Scientist: The target is a ferredoxin from the Bacteroidota/Chlorobiota group, and the binder is a nanobody.

Target: MAYIVAEPCVGCTFTDCVEVCPVDCFYVGPNFIVIHPDECIDCNACVPVCPVEAIYPEDELPEKWAHYAEWNAYLAPRWQALGHNLIEKRPESPPATDLSCAERPRSETDILTWEDDVQDEPGT

Starting design: QLQLVESGGGLVQAGGSMRLSCAASGSIIDYVMGWHRQAPGKQRELVAAISDKMTLYDDSVKGRFTISRDNTKNTVYLQMNSLKVEDTAVYYCARSEKHERGWDYWGQGTQVTVSS

Structure prediction before any mutation:
Amino acid sequence: MAYIVAEPCVGCTFTDCVEVCPVDCFYVGPNFIVIHPDECIDCNACVPVCPVEAIYPEDELPEKWAHYAEWNAYLAPRWQALGHNLIEKRPESPPATDLSCAERPRSETDILTWEDDVQDEPGT
Amino acid sequence: QLQLVESGGGLVQAGGSMRLSCAASGSIIDYVMGWHRQAPGKQRELVAAISDKMTLYDDSVKGRFTISRDNTKNTVYLQMNSLKVEDTAVYYCARSEKHERGWDYWGQGTQVTVSS
């Protein structure tokens, strides 16, 4: 079973989840963070610490966000290859008490990639 | 090839205690070690995990179970206190290496049966 970072994380990237991961399986992009599904040990430690409740076990992932499972699996190895393994909370991320990032319209939740990620498109 | 061998299981009365051991044939130092259990008709679930960074427990066992390890003996322990009938399961030891496949190595399991 995998754990999946879903839509509420886009544009927020609180990164509080990273600090409780025993295997450091989080990888970060410009406006999103993903879990490497093969490295995850299914400990659930990251779920309760996310201020916007963005992280789900695969079997509890809402259907409307099913495509985030593919995004996590696709992006994690690519961001890993670029050296974007995140092991501690980023100083530029908002404090857990500031939820203003979650009020954005749906059209502003596109996942951004690093410039050199544009060579490999998901879903091909 | 790493081998993990569990021991210490058996029959115990509810409210009792039991200690499981997991002997590894190689080093456990830089790894996450875990105890899982599988009750009849249920999926295998993580019970406890230990690394140099932290220990983790499933909510159903917090305050009753304690995971520990001895790195010089390459052995992981699960001290189980205040046992309940619901704790009846096969208990598996597992190891995880960072940046590899999740739980990469598994023992064959040891049966724990809690009678009322």
């Amino acid at each position: 079973m995998a754990y999946i970072v879903a839509e509420p994380c886009v544009g927020c990237t609180f990164t509080d989840c990273v600090e409780v991961c025993p295997v450091d399986c989080f990888y970060v992009g410009p406006n999103f963070i993903v879990i490497h599904p093969d490295e995850c040990i299914d400990c659930n430690a990251c779920v309760p610490v996310c201020p916007v409740e963005a992280i789900y076990p695969e079997d509890e992932l809402p259907e409307k966000w099913a495509h985030y499972a593919e995004w996590n699996a696709y992006l994690a190895p690519r961001w890993q290859a670029l050296g974007h393994n995140l092991i501690e909370k980023r100083p530029e991320s908002p404090p857990a008490t500031d939820l203003s990032c979650a009020e954005r319209p749906r059209s502003e939740t596109d996942i951004l990639t690093w410039e050199d990620d544009v060579q490999d498109e998901p879903g091909t | 090839q790493l081998q993990l061998v569990e021991s210490g299981g058996g029959l115990v009365q509810a409210g009792g205690s039991m200690r499981l051991s997991c002997a590894a044939s190689g080093s456990i130092i830089d790894y996450v070690m875990g105890w899982h259990r599988q009750a009849p008709g249920k999926q295998r679930e993580l019970v406890a995990a230990i690394s140099d960074k932290m220990t983790l427990y499933d909510d159903s066992v917090k305050g009753r179970f304690t995971i520990s390890r001895d790195n010089t003996k390459n052995t992981v322990y699960l001290q189980m206190n205040s046992l309940k009938v619901e704790d009846t399961a096969v208990y598996y030891c597992a190891r995880s290496e960072k940046h590899e496949r999740g739980w990469d190595y598994w023992g064959q399991g040891t049966q724990v049966t809690v009678s009322s």

With each chain numbered sequentially, rather than by an antibody scheme, how does the binder sit?

Colleague: All structures and outcomes here are computed predictions, not assay measurements. The nanobody covers mostly loops, where hydrophobic and acidic residues mix. Its V32 in CDR1, framework L46, and M54 and L56 in CDR2 share a patch formed by target V20, P22, V23, C43 and A45. Binder K53 and K98 pair with target D24, while in CDR3, H99, G102 and W103 reach target Y27, D38, E39 and I41.

Scientist: What does H99->L do in CDR3?

Colleague: It scores far below the start. Histidine rests against target D24 and E39 and hydrogen-bonds to Y27 and E39. Leucine's side chain cannot form those bonds, which may be why the variant has no reliable placement.

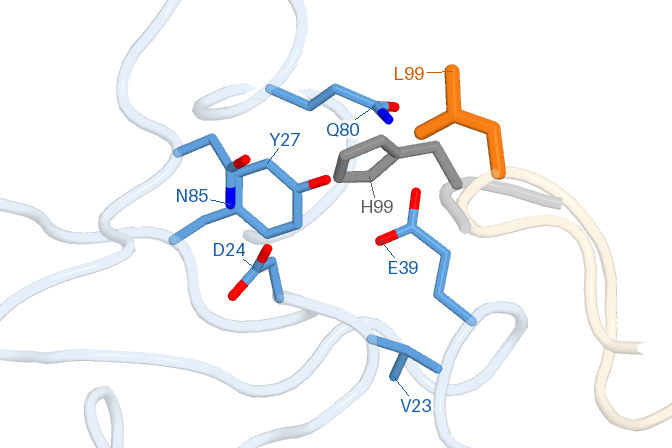
H99->L near target D24, Y27 and E39, with the old side chain gray, the new one orange and target residues blue. Here and below, any dashes link polar atoms that lie close in one sampled model; only those that persist from model to model count as bonds in the text.

Scientist: And H99->T?

Colleague: It underperforms badly in silico, and its binding mode is uncertain. Threonine has a hydroxyl, but is probably too short to span target Y27 and E39.

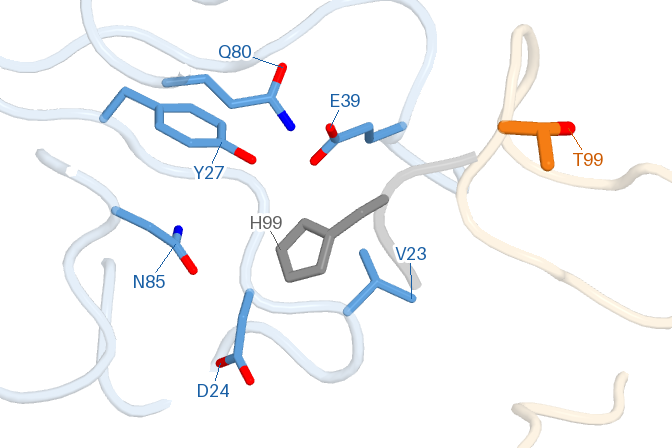
H99->T laid onto the earlier design's pose, beside target D24, Y27 and E39.

Scientist: What about the neighbouring substitution, E100->S?

Colleague: That is predicted to diminish binding. The glutamate only grazes target D38 and E39, and the serine variant cannot be placed confidently, so the contacts leave the loss unexplained.

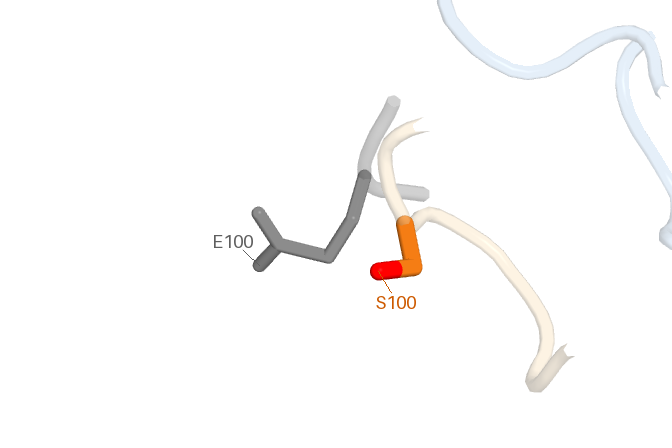
E100->S, with no target residue close enough to be drawn.

Scientist: How does S96->I fare, earlier in CDR3?

Colleague: It scores about level with the start. Serine skims target V23 and I41, whereas isoleucine settles against V23. Binder K53 gains contact with target E19 and I87, but losses elsewhere, including binder G102's backbone bond to target D38, may cancel the benefit. It is not kept.

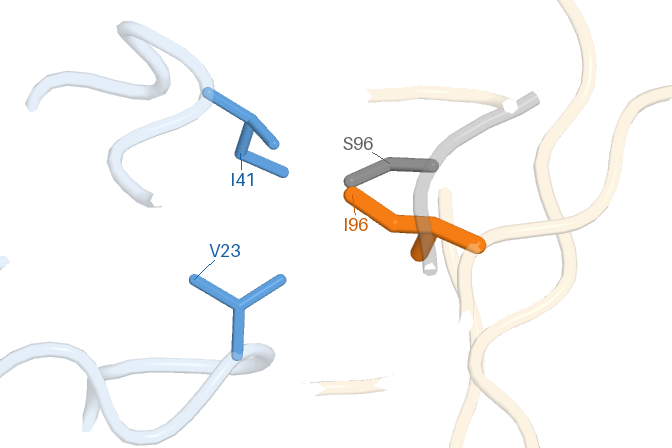
S96->I beside target V23 and I41.

Scientist: What happens with H99->S?

Colleague: It is predicted to bind much more weakly, with no dependable pose. Serine presumably lacks both the ring's packing surface and its reach to target Y27 and E39.

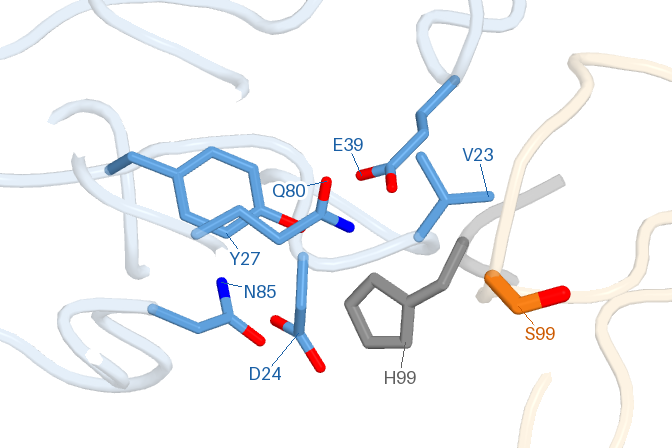
H99->S among target D24, Y27 and E39.

Scientist: And S96->M?

Colleague: It is inferior to the start by the score. No trustworthy pose shows what replaces serine's light contact with target V23 and I41, though methionine's long chain may fit poorly there.

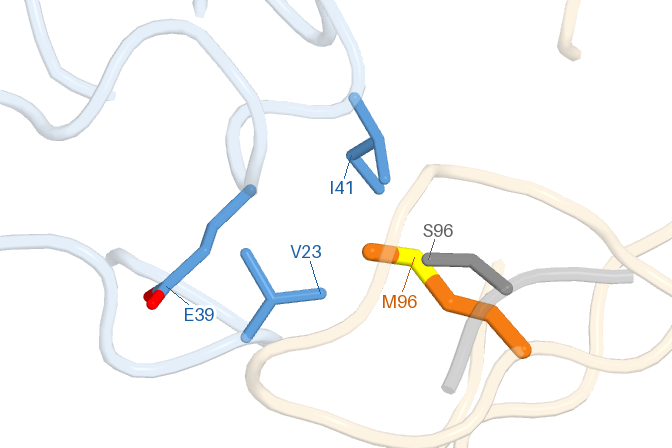
S96->M near target V23, E39 and I41.

Scientist: How about S96->F?

Colleague: Phenylalanine scores far below the start. Its bulky, nonpolar ring might crowd target V23 and I41, but without a settled placement that remains a guess.

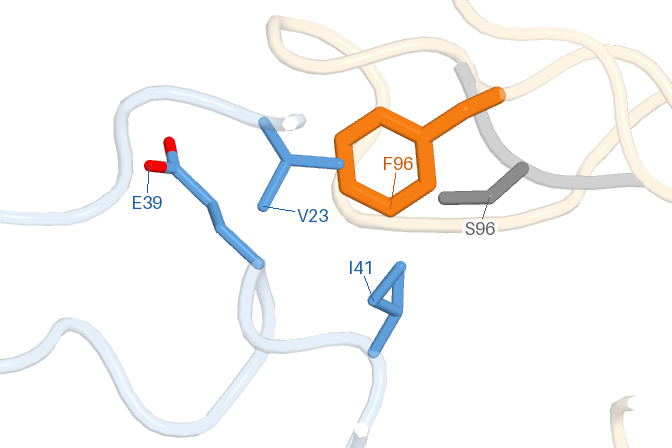
S96->F with target V23, E39 and I41.

Scientist: In CDR2, what comes of K53->Q?

Colleague: Predicted binding is essentially unchanged, and lysine stays. It forms a salt bridge with target D24 and a hydrogen bond to the C21 backbone, while glutamine holds no lasting contact. The contacts do not explain why that costs so little.

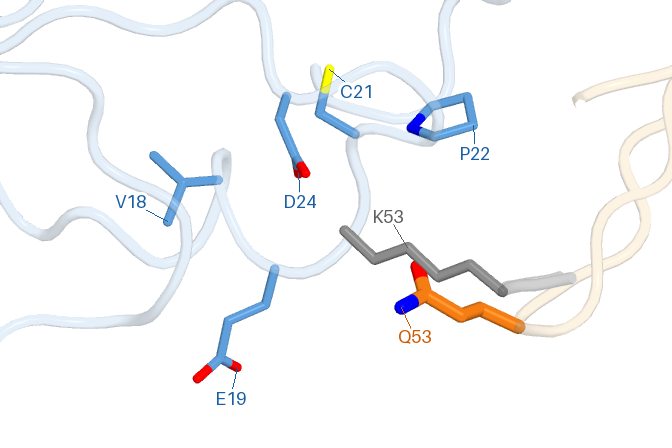
K53->Q near target E19, C21 and D24.

Scientist: What does H99->N give?

Colleague: It underperforms the start in silico. Asparagine keeps a hydrogen bond to target Y27 and adds others to N85 and the D24 backbone, but loses the E39 bond and the ring's packing. Its amide seems to mimic histidine partly, which would explain a smaller penalty than with leucine, threonine or serine.

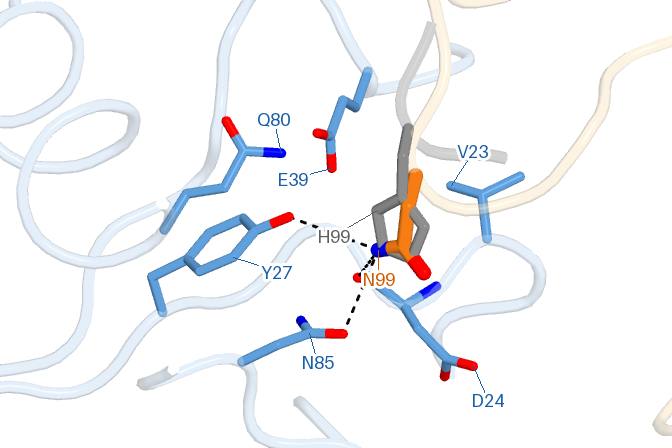
H99->N among target D24, Y27, E39 and N85.

Scientist: And S96->H?

Colleague: This outperforms the start in silico and becomes the best design so far. Histidine lies against both target V23 and I41, and binder R101 gains a salt bridge with target D38, although binder G102 and W103 lose their bonds to the target backbone. A ring smaller and more polar than phenylalanine's may suit this hydrophobic spot bordered by acids.

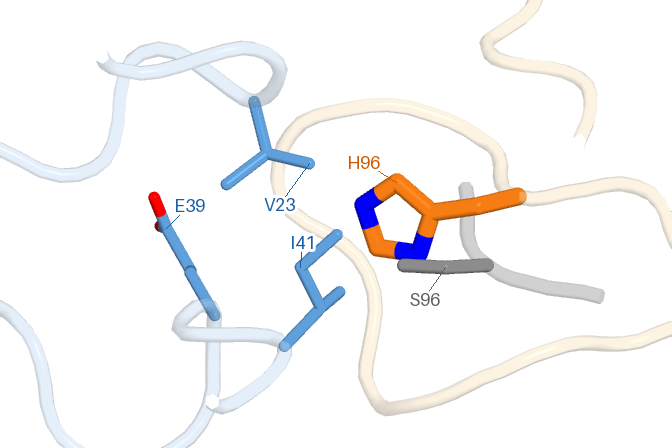
S96->H beside target V23, E39 and I41.

Scientist: With H96 carried forward, what does L56->P do in CDR2?

Colleague: It is predicted to boost binding, and is kept. Proline touches target P22 and C43 just as leucine does, but binder S51 now nestles against target P22 and hydrogen-bonds to its backbone, while binder K53 loses its bond to target C21. Proline restricts the backbone, so it may help by shaping the loop.

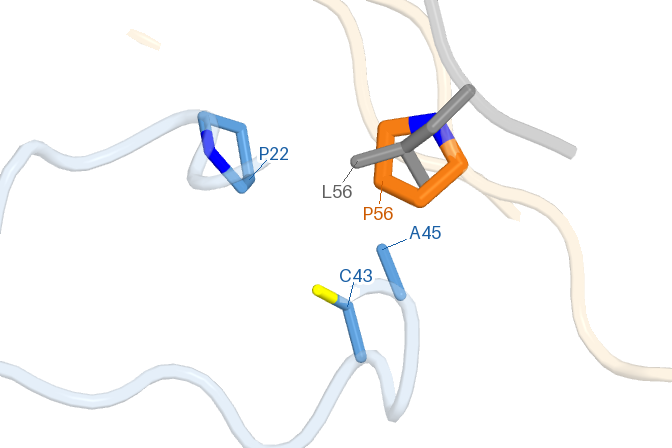
L56->P next to target P22, C43 and A45.

Scientist: On the design with H96 and P56, how does K53->Y compare?

Colleague: It scores below that design. Here lysine bonds to the backbones of target V18 and I87, leans on E19 and pairs with D24. Tyrosine offers only a hydrogen bond to D24, and binder S51 loses its bond to target P22. An uncharged ring seems a poor replacement for a flexible cation.

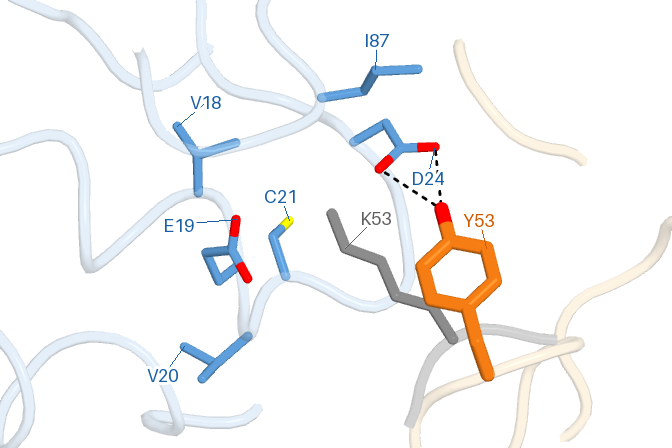
K53->Y among target V18, E19, D24 and I87.

Scientist: What about K98->N in CDR3?

Colleague: The variant is predicted to bind more weakly. Asparagine preserves the contact with target V23 but gives up the salt bridge to D24, suggesting that the charge matters.

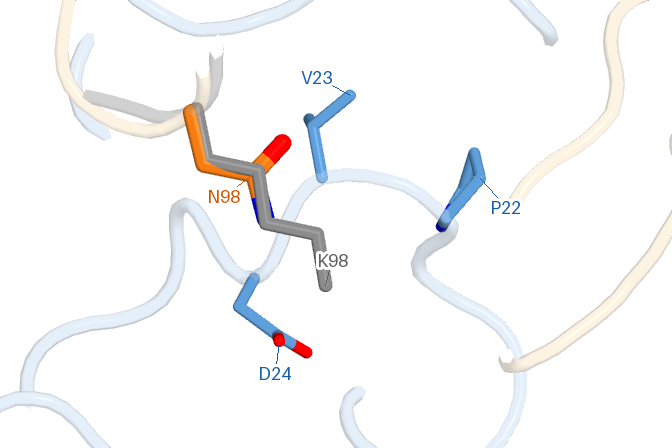
K98->N near target P22, V23 and D24.

Scientist: And K98->H?

Colleague: By the score, it is far inferior to the best design so far. Histidine, shorter and mostly neutral, merely brushes target V23 and D24. Binder S51 also lets go of target P22, so lost packing probably compounds the missing salt bridge.

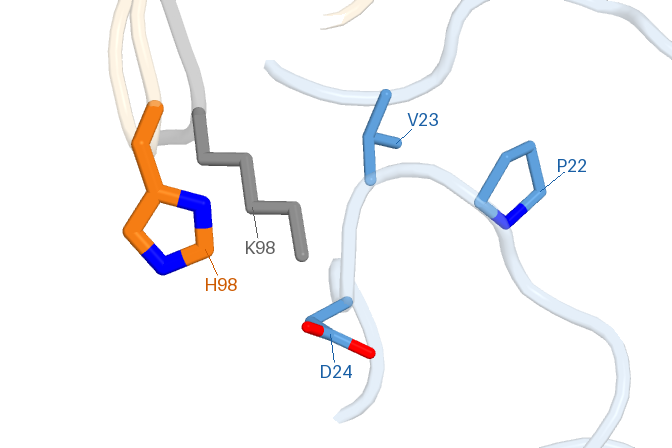
K98->H beside target P22, V23 and D24.

Scientist: How does K53->V fare?

Colleague: It underperforms in silico. Valine makes only glancing contact with target E19 and C21, without lysine's salt bridge or hydrogen bonds. Those interactions appear useful in this design, although glutamine is tolerated in the starting one, where lysine's network is less extensive.

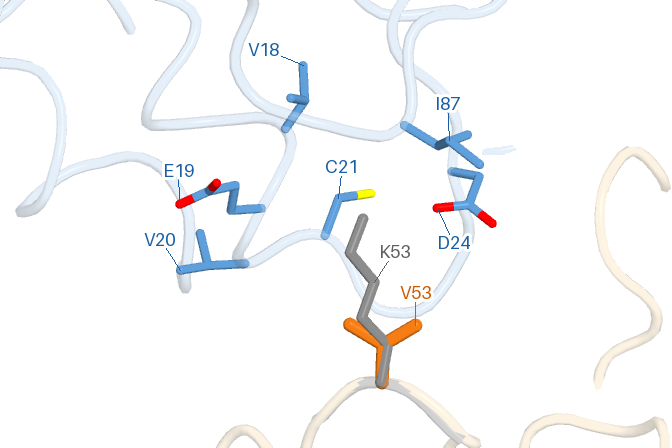
K53->V near target E19, C21 and D24.

Scientist: What does G102->A do in CDR3?

Colleague: It scores on a par with the best design so far, which keeps glycine. Where glycine hardly meets target D38, alanine restores the backbone hydrogen bond and touches E39. However, binder H99 loses its hold on target E39, so the changes plausibly offset each other.

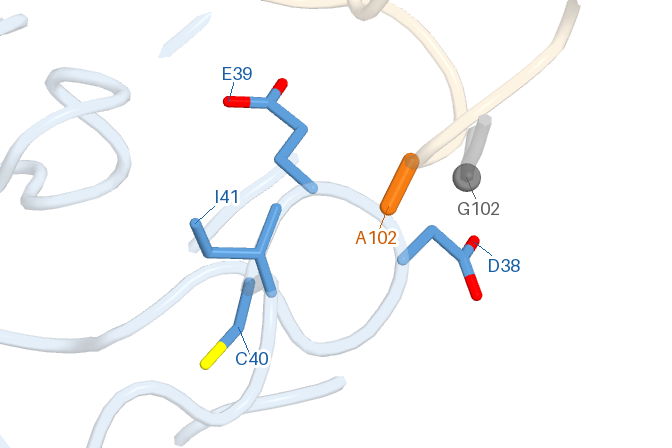
G102->A alongside target D38, E39 and I41.

Scientist: And M54->T in CDR2?

Colleague: It is predicted to bind more tightly, and is kept. Methionine lies against target V20 and P22. Threonine gives up P22 but retains V20 and hydrogen-bonds to its backbone, so a short polar side chain seems to suit this edge of the patch.

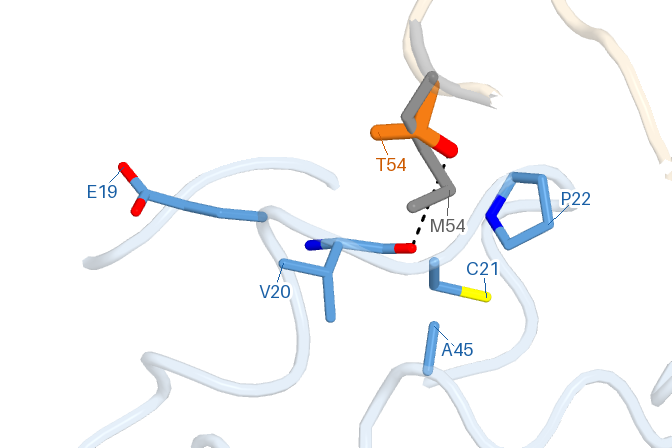
M54->T beside target V20, C21 and P22.

Scientist: Which design ranks highest overall?

Colleague: The one with S96->H + L56->P + M54->T, which scores far above the start and has a confidently predicted interface.

Its sequence is: QLQLVESGGGLVQAGGSMRLSCAASGSIIDYVMGWHRQAPGKQRELVAAISDKTTPYDDSVKGRFTISRDNTKNTVYLQMNSLKVEDTAVYYCARHEKHERGWDYWGQGTQVTVSS

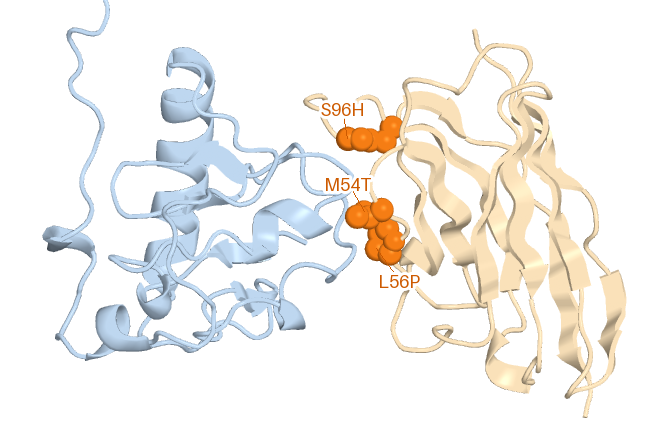
The whole final complex, with the target pale blue, the binder pale orange and the side chains that differ from the start as orange spheres.

Scientist: So what does this target want from a binder?

Colleague: The predictions favor close packing over target P22, V23, I41 and C43, with polar partners around it. On the binder, that means histidine at 96 and proline at 56, alongside V32, L46 and W103, whose roles are inferred from contacts alone. Small hydroxyl side chains, S51 and T54, bond to the target backbone.

For the acidic rim, they favor long, positive side chains: binder K98 and, less consistently, K53 at target D24, with binder R101 at target D38. Histidine at binder position 99, bridging target Y27 and E39, scores above every replacement tried. They argue against replacing that histidine, removing the charge at 98, or placing methionine or phenylalanine at 96, tyrosine or valine at 53, or serine at 100.